The target is a biofilm development regulator of the YmgB/AriR family, from Erwiniaceae.

Target sequence: MPQTRVGPALQNYLDSPDEQYATEAAIIGSIVRKLVATTGHVNNRAIILALVNELESKNNPIHQDVLRNCLQIVVGHTPDENN

Starting nanobody, numbered sequentially along the chain: QVQLVESGGGLVQAGGSLRLSCAASGSISSFLAMGWYRQAPGKQRELVATIVIGGILLYADSVKGRFTISRDNAKNTVYLQMNSLKPEDTAVYYCRHVDSSSYDADSYWGQGTQVTVSS

Co-folded model of the target and the binder:
Amino acid sequence: MPQTRVGPALQNYLDSPDEQYATEAAIIGSIVRKLVATTGHVNNRAIILALVNELESKNNPIHQDVLRNCLQIVVGHTPDENN
Amino acid sequence: QVQLVESGGGLVQAGGSLRLSCAASGSISSFLAMGWYRQAPGKQRELVATIVIGGILLYADSVKGRFTISRDNAKNTVYLQMNSLKPEDTAVYYCRHVDSSSYDADSYWGQGTQVTVSS
């Protein structure tokens, strides 16, 4: 199992996502696996930046609204300063 | 460390407008996202609008077309222009700033400002 260092709030969400956001959770998981494979580590900052890059891609097969939902999830599960 | 100063809340009639401001200061060179969440009595805190690094704008469906978020980069300040206000928009509005830590992201919250929309 590849190791991940996403924040605990995001990891908990990805382990049991809302059914309506299953596609978004899968996309975030794919980005996590890609980051681990290419750089050897992952954090919430890297996921946010990767999603921004995906949204800027003009030929991206993933619908823009789905990518924006992914961003909302990751930003929304960014730990408070005391986490 | 990031400090947030909120202003612009108040009481307004339905159909009216308000503009919220949130100024960030301190160690803000690692900006990732900044915006607004709200919490009505008895409800969970919810996203209203957020600006993400790279100029990406995120809005809750309930406010699309009525609210506009913008940022003044020189002042590290975000504004929420709230038009066509409804009683359902009544809530405490919290500014949120998401910034990089040493190796991840952390968020900071303002104290909140009350918005009350009368029918």

The structures and the effect of every edit are computed predictions rather than measurements.

## Variant 1: L58V

L58V shortens a CDR2 side chain in the starting binder, which has no reliably modelled position on the target and so no contacts to assign. The predicted effect is negative. The variant is not reliably placed either, so contacts cannot explain the difference. The starting design remains the incumbent, the best design so far and the basis for the next variant.

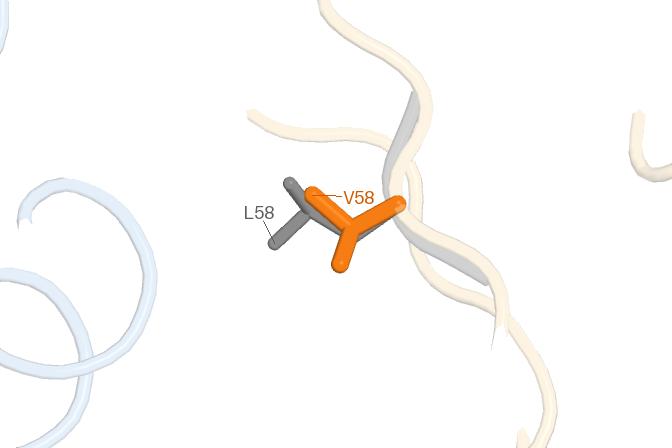
L58V with the old binder laid onto the new pose, old side chain gray and new orange; target residues, blue in the close-ups, are too distant to be drawn. Only one of the repeated predictions is pictured each time, with dashes for its possible hydrogen bonds; a bond that most other predictions lack is treated as absent in the text.

## Variant 2: G54H, D106R, S107Y

G54H adds a side chain in CDR2, while D106R reverses a charge and S107Y adds a ring in CDR3. None of the old residues has an established contact. The modelled interface improves greatly, and this variant becomes the incumbent.

The binder now has a defined position. H54 lies against target V52 and E56 and hydrogen bonds to E56, while Y107 hydrogen bonds to target N44 and rests on T78 and P79. R106 finds no stable partner. Histidine suits a mixed nonpolar and acidic patch, but no single edit can be credited.

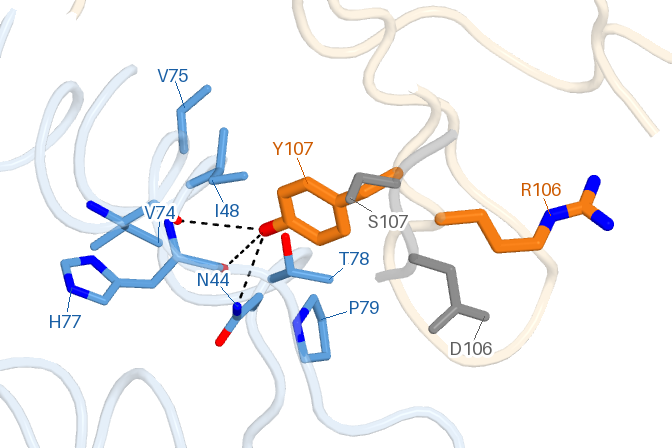
S107Y and D106R, with target residues including N44, T78 and P79.

## Variant 3: Y103I, D104L

Two CDR3 residues become aliphatic. Binder Y103 touches target P2 and hydrogen bonds to the M1 backbone, and its own backbone bonds to target N43. Binder D104 lies against N43 and hydrogen bonds to the target backbone at R45.

The pair is computed to be strongly unfavorable and is dropped. The complex no longer has a dependable arrangement. Neither new side chain can hydrogen bond, a plausible cause, though their effects cannot be separated here.

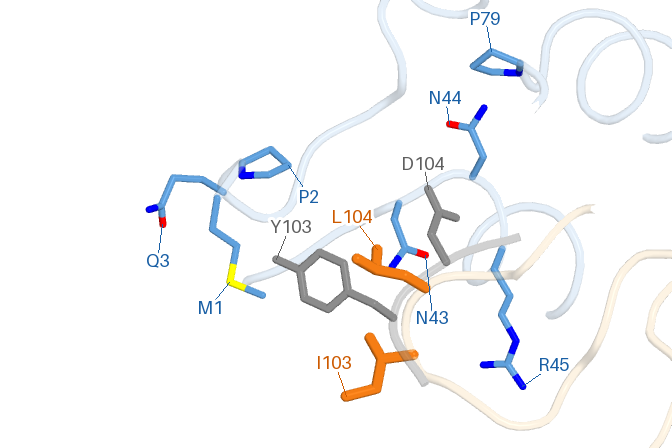
Y103I and D104L, with target residues including M1, P2, N43 and R45.

## Variant 4: S100D, Y103S

S100D puts an acid in CDR3 where serine touches target R45. Y103S removes the ring that reaches target M1 and P2. Together they are predicted to strengthen binding, and both enter the incumbent.

D100 keeps the contact with R45 and adds a salt bridge, the likeliest source of the gain. S103 retains only the backbone bond to target N43. The tyrosine's contacts thus look dispensable, which points to D104L as the costlier edit in variant 3.

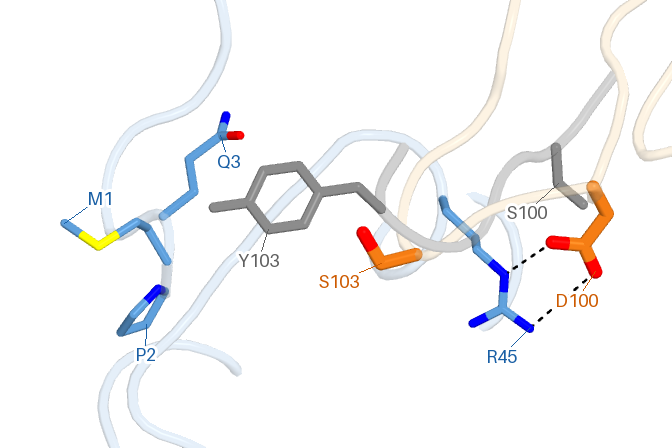
S100D and Y103S, with target M1, P2, Q3 and R45.

## Variant 5: I56V, L58W, A105Q

In CDR2, binder I56 covers target V52, L55 and L71, and binder L58 lies on target R68, L71 and Q72. In CDR3, A105 touches target R45. The edits shrink the first and enlarge the other two.

The modelled interface deteriorates sharply, so the incumbent stands. The binder's placement becomes uncertain. Valine may underfill the hydrophobic patch, or tryptophan or glutamine may crowd the interface.

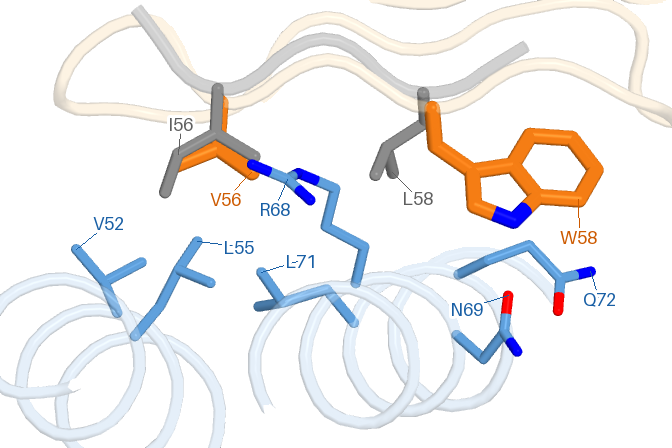
I56V and L58W, with target residues including V52, L55, R68, L71 and Q72.

## Variant 6: V52I, Y107T

V52I lengthens a CDR2 residue that only grazes the target's own V52 and L71. Y107T removes the ring that contacts target N44, T78 and P79. The predicted effect is neutral, and neither edit is kept.

Binder I52 still makes only glancing contact, now with target V52 and V75. T107 hydrogen bonds to the target backbone at T78 and pairs backbone to backbone with P79 and E81, while binder Y108 gains contact with E81. These interactions may compensate for the ring.

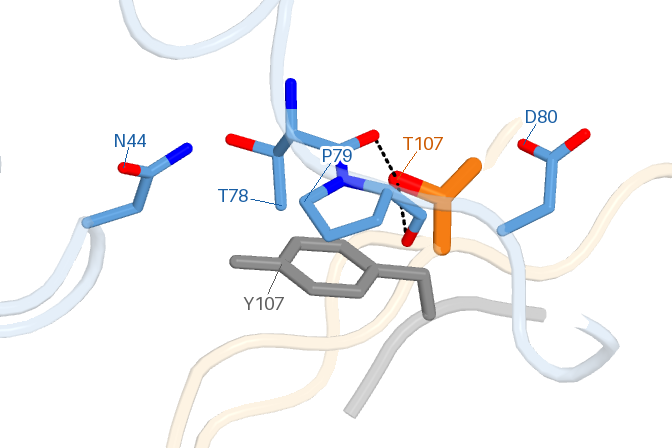
Y107T, with target N44, T78, P79 and D80.

## Variant 7: L32Q

Binder L32, in CDR1, rests against target R45, and L32Q makes it polar at similar size. This one edit is predicted to weaken binding severely and is rejected. No dependable binding mode remains. Arginine has a hydrocarbon stem beneath its charged tip, and position 32 probably needs a nonpolar surface to cover it.

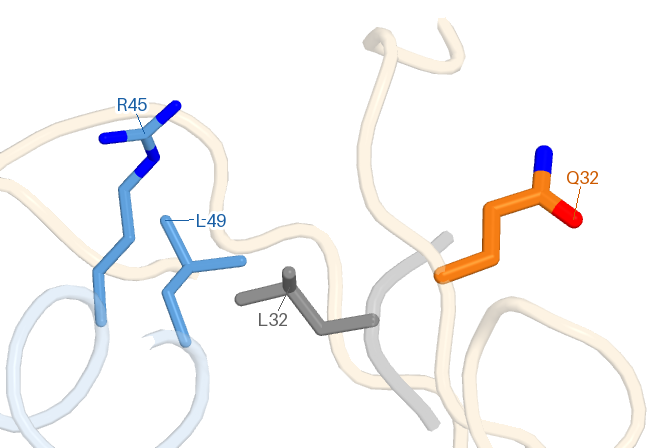
L32Q laid onto the earlier design's pose, with target R45 and L49.

## Variant 8: D100L, Y107D

D100L replaces the binder's salt-bridge partner for target R45 with a hydrophobic residue. Y107D puts an acid in place of the ring beside target N44, T78 and P79.

The predicted effect is strongly negative, leaving the incumbent in place. The model cannot settle on a docking position. Leucine cannot form the salt bridge, and D107 may be repelled by target D80 and E81. Either could contribute.

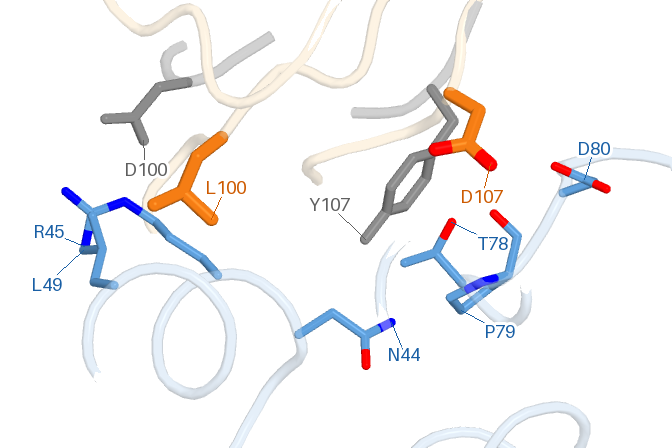
D100L and Y107D laid onto the earlier design's pose, with target residues including R45, T78, P79 and D80.

## Variant 9: D100S, D104G

Both binder aspartates near target R45 are exchanged. D100 pairs with its charge, while D104 bonds to its backbone and touches target N43. The change is computed to be highly unfavorable and is discarded.

The binder loses its defined position. Since variant 2 was well placed with serine at 100, suspicion falls mainly on D104G, alone or together with the lost salt bridge. Glycine removes a hydrogen-bonding side chain and may loosen the loop.

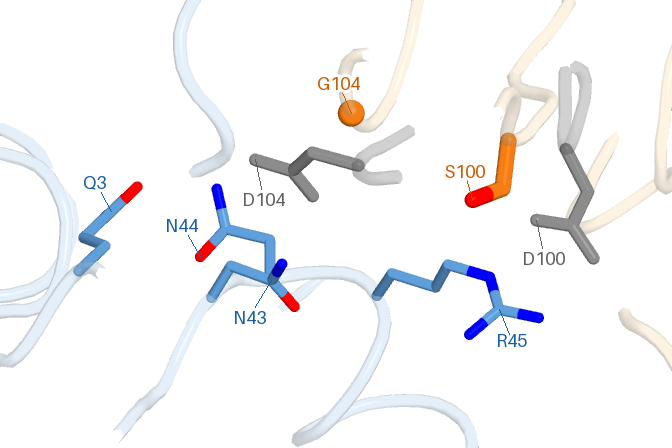
D100S and D104G laid onto the earlier design's pose, with target Q3, N43, N44 and R45.

## Variant 10: S103L

S103L places a larger, nonpolar residue where the binder's only contact is a backbone hydrogen bond to target N43. The modelled interface is essentially unchanged, and serine stays. Leucine makes the same bond, as expected for an interaction that needs no particular side chain.

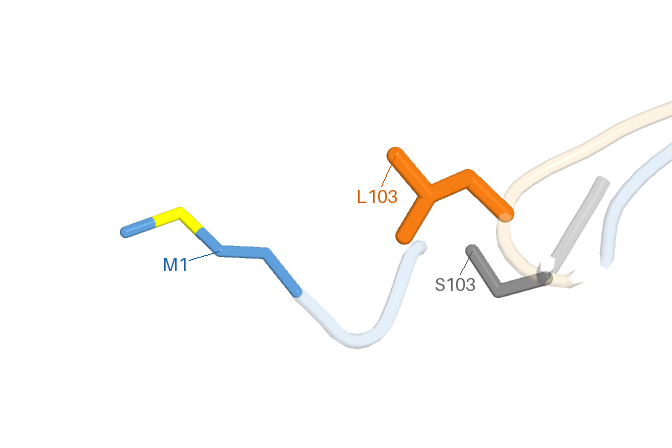
S103L, with target M1.

## Variant 11: Y107S

Y107S restores the starting residue, removing the tyrosine that bonds to target N44 and lies on T78 and P79. The modelled interface improves, giving a new incumbent.

S107 pairs its backbone with those of target P79 and E81, makes a further bond to the P79 backbone and hydrogen bonds to D80. Binder R106 gains a salt bridge with target E81, and binder V52 settles against target L71. A small residue probably lets CDR3 lie along this target loop. Threonine allowed similar backbone pairing in variant 6 without a net gain, so the added bonds to the acidic residues may make the difference.

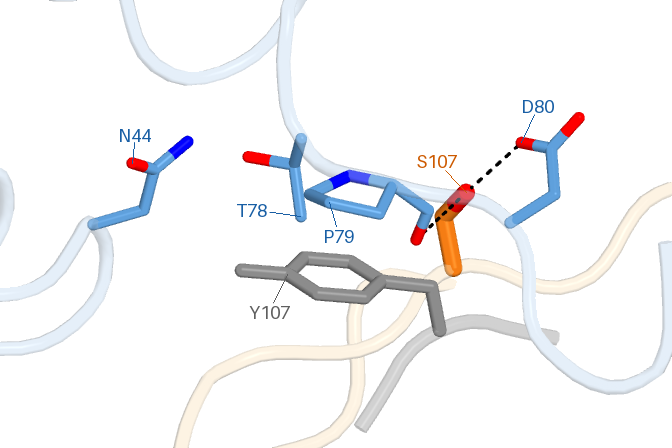
Y107S, with target N44, T78, P79 and D80.

## Variant 12: L58E, S107K

L58E introduces an acid where leucine covers target R68, L71 and Q72. S107K introduces a long base where serine bonds with target P79, D80 and E81. The pair is predicted to weaken binding greatly and is not retained.

No reliable complex emerges, although each new charge has an opposite charge nearby. Glutamate may be a poor cover for target L71, or lysine may disturb the close backbone pairing.

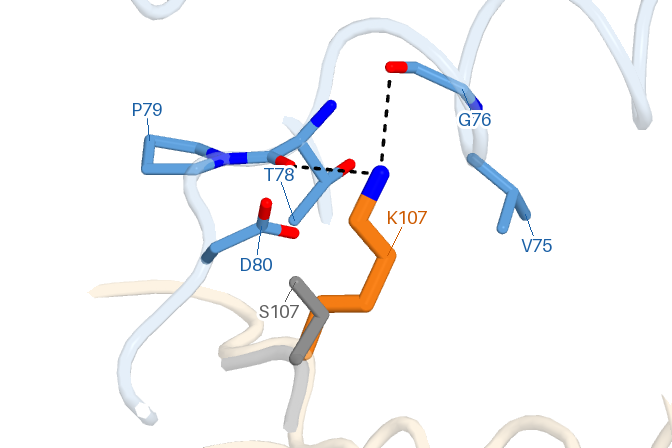
S107K, with target V75, G76, T78, P79 and D80.

## Variant 13: S103Y

S103Y returns the original tyrosine to a binder position that bonds to target N43 through its backbone. The predicted effect is negligible, so the incumbent keeps serine. Y103 makes that bond without regaining its contacts with target M1 and P2. This supports, indirectly, the inference that S100D drove the gain in variant 4.

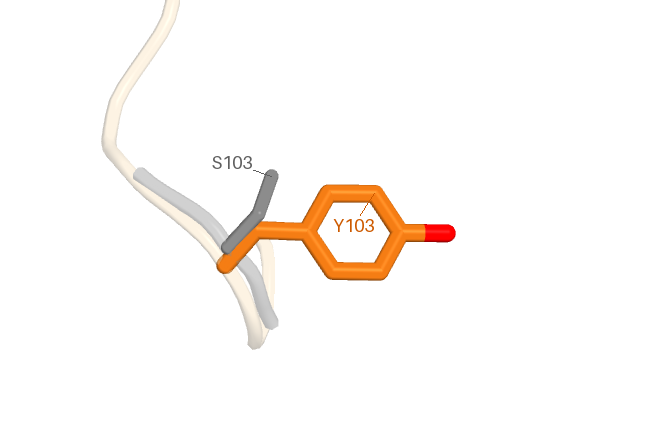
S103Y, with no target residue near enough to be drawn.

## Variant 14: R96I

Binder R96, at the base of CDR3, hydrogen bonds to the target backbone at V75 and T78 and touches G76. R96I is computed to be unfavorable, and arginine is retained.

Isoleucine only brushes V75. Binder V52 also loses its contact with target L71, although binder S107 gains contacts with T78. Arginine probably suits the exposed backbone carbonyls at the end of this target helix, to which the isoleucine side chain cannot donate a hydrogen bond.

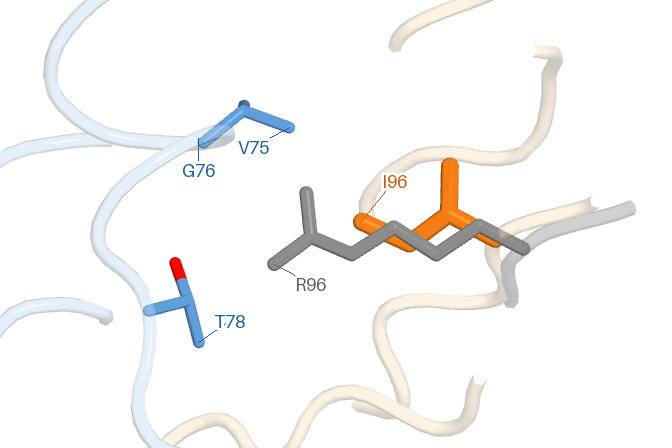
R96I, with target V75, G76 and T78.

## Variant 15: I28T

I28T makes a CDR1 residue polar, at a position with no persistent target contact. The modelled interface neither improves nor deteriorates appreciably, and the edit is left out. Threonine makes no lasting contact either, consistent with a position outside the interface.

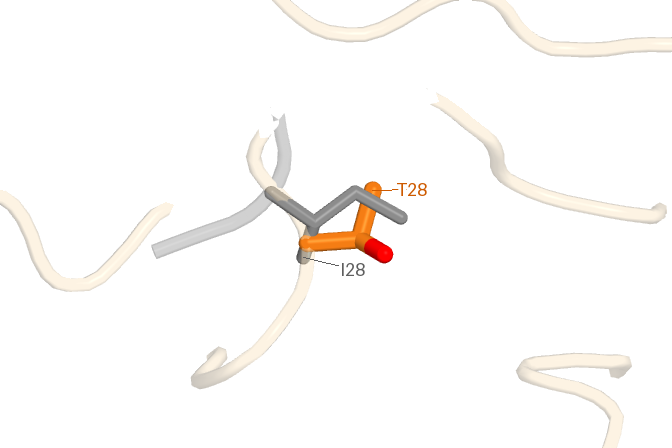
I28T, with no target residue near enough to be drawn.

## Variant 16: S103F, D104S, R106E

All three edits fall in CDR3. Binder S103 bonds to target N43 through its backbone, D104 touches N43 and bonds to the target backbone at N44 and R45, and R106 forms a salt bridge with target E81.

The modelled interface deteriorates markedly, and the incumbent is kept. The binder cannot be placed with confidence. Position 103 has tolerated large residues, so likelier causes are the loss of D104 or repulsion between binder E106 and target E81.

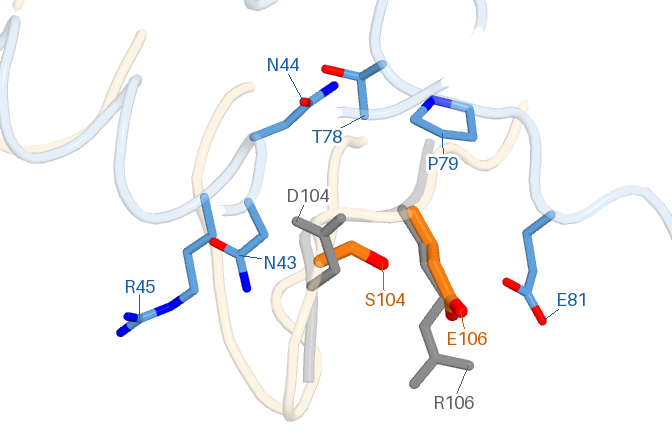
D104S and R106E, with target residues including N43, N44, R45 and E81.

## Variant 17: I56L, L58I, S101Q

Two CDR2 residues switch to their isomers: I56, which covers target V52, L55 and L71, and L58, which lies on target R68, L71 and Q72. S101Q lengthens a CDR3 residue that grazes target R45. The predicted effect is heavily negative, and none is adopted.

The binder still docks, but L56 loses target L71 and I58 loses R68. Q101 has no stable partner, and binder A105 no longer touches R45. Side-chain shape seems to matter on this patch, though S101Q may share responsibility.

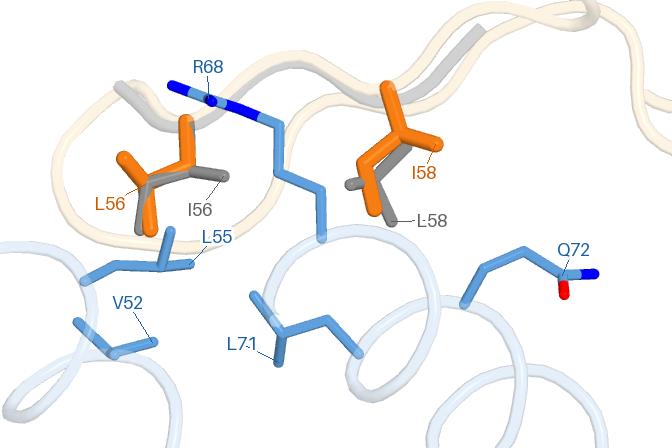
I56L and L58I, with target V52, L55, R68, L71 and Q72.

## Variant 18: L32F, A105V, R106G

L32F and A105V enlarge two binder residues that touch target R45, while R106G removes the salt bridge to target E81. The combination is computed to be about neutral and is not carried forward.

F32 extends from target R45 to I48 and L49, and V105 adds target T78. G106 only skims T78, P79 and E81. Binder A33 loses contact with target V75, and binder S103 loses its bond to N43. The added packing may offset these losses.

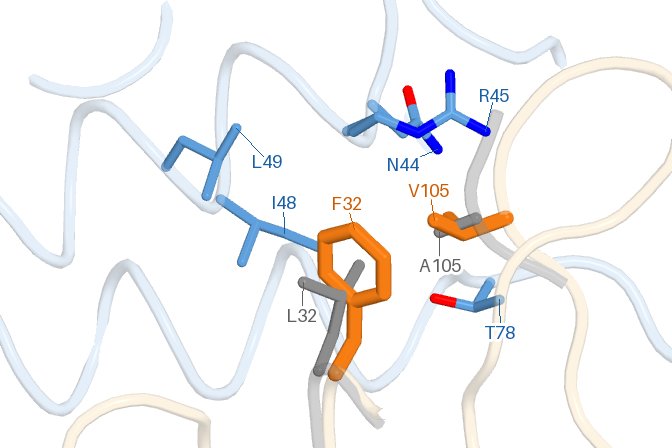
L32F and A105V, with target N44, R45, I48, L49 and T78.

## What the target wants

The best design is variant 11, which differs from the start by G54H, S100D, Y103S and D106R and has a far better predicted interface.

Final sequence: QVQLVESGGGLVQAGGSLRLSCAASGSISSFLAMGWYRQAPGKQRELVATIVIHGILLYADSVKGRFTISRDNAKNTVYLQMNSLKPEDTAVYYCRHVDDSSSDARSYWGQGTQVTVSS

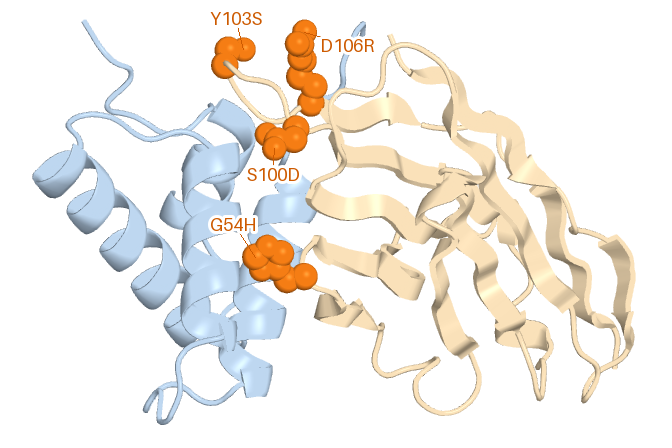
The final complex, with the target pale blue, the binder pale orange and side chains that differ from the start as orange spheres.

Around target R45, the predictions favor a nonpolar residue at binder position 32, an aspartate at 100 for the salt bridge and another at 104 for the target backbone. Glutamine at 32 is strongly disfavored, as is every variant lacking D104, although that residue was never changed alone.

On the helical surface around target V52, L55 and L71, they favor keeping binder I56 and L58, with H54 reaching target E56. Every variant altering 56 or 58 fared worse in the models, even with conservative substitutions.

Along target V75 to E81, they favor arginine at binder 96 to bond with the backbone and serine at 107 to lie close to the loop. Binder R106 complements target E81, but can be given up when other edits accompany its loss. Binder positions 28 and 103 appear tolerant. The predictions argue against a hydrophobic replacement for R96 and, more tentatively because these came with other edits, against an acid at 106 or either charge at 107.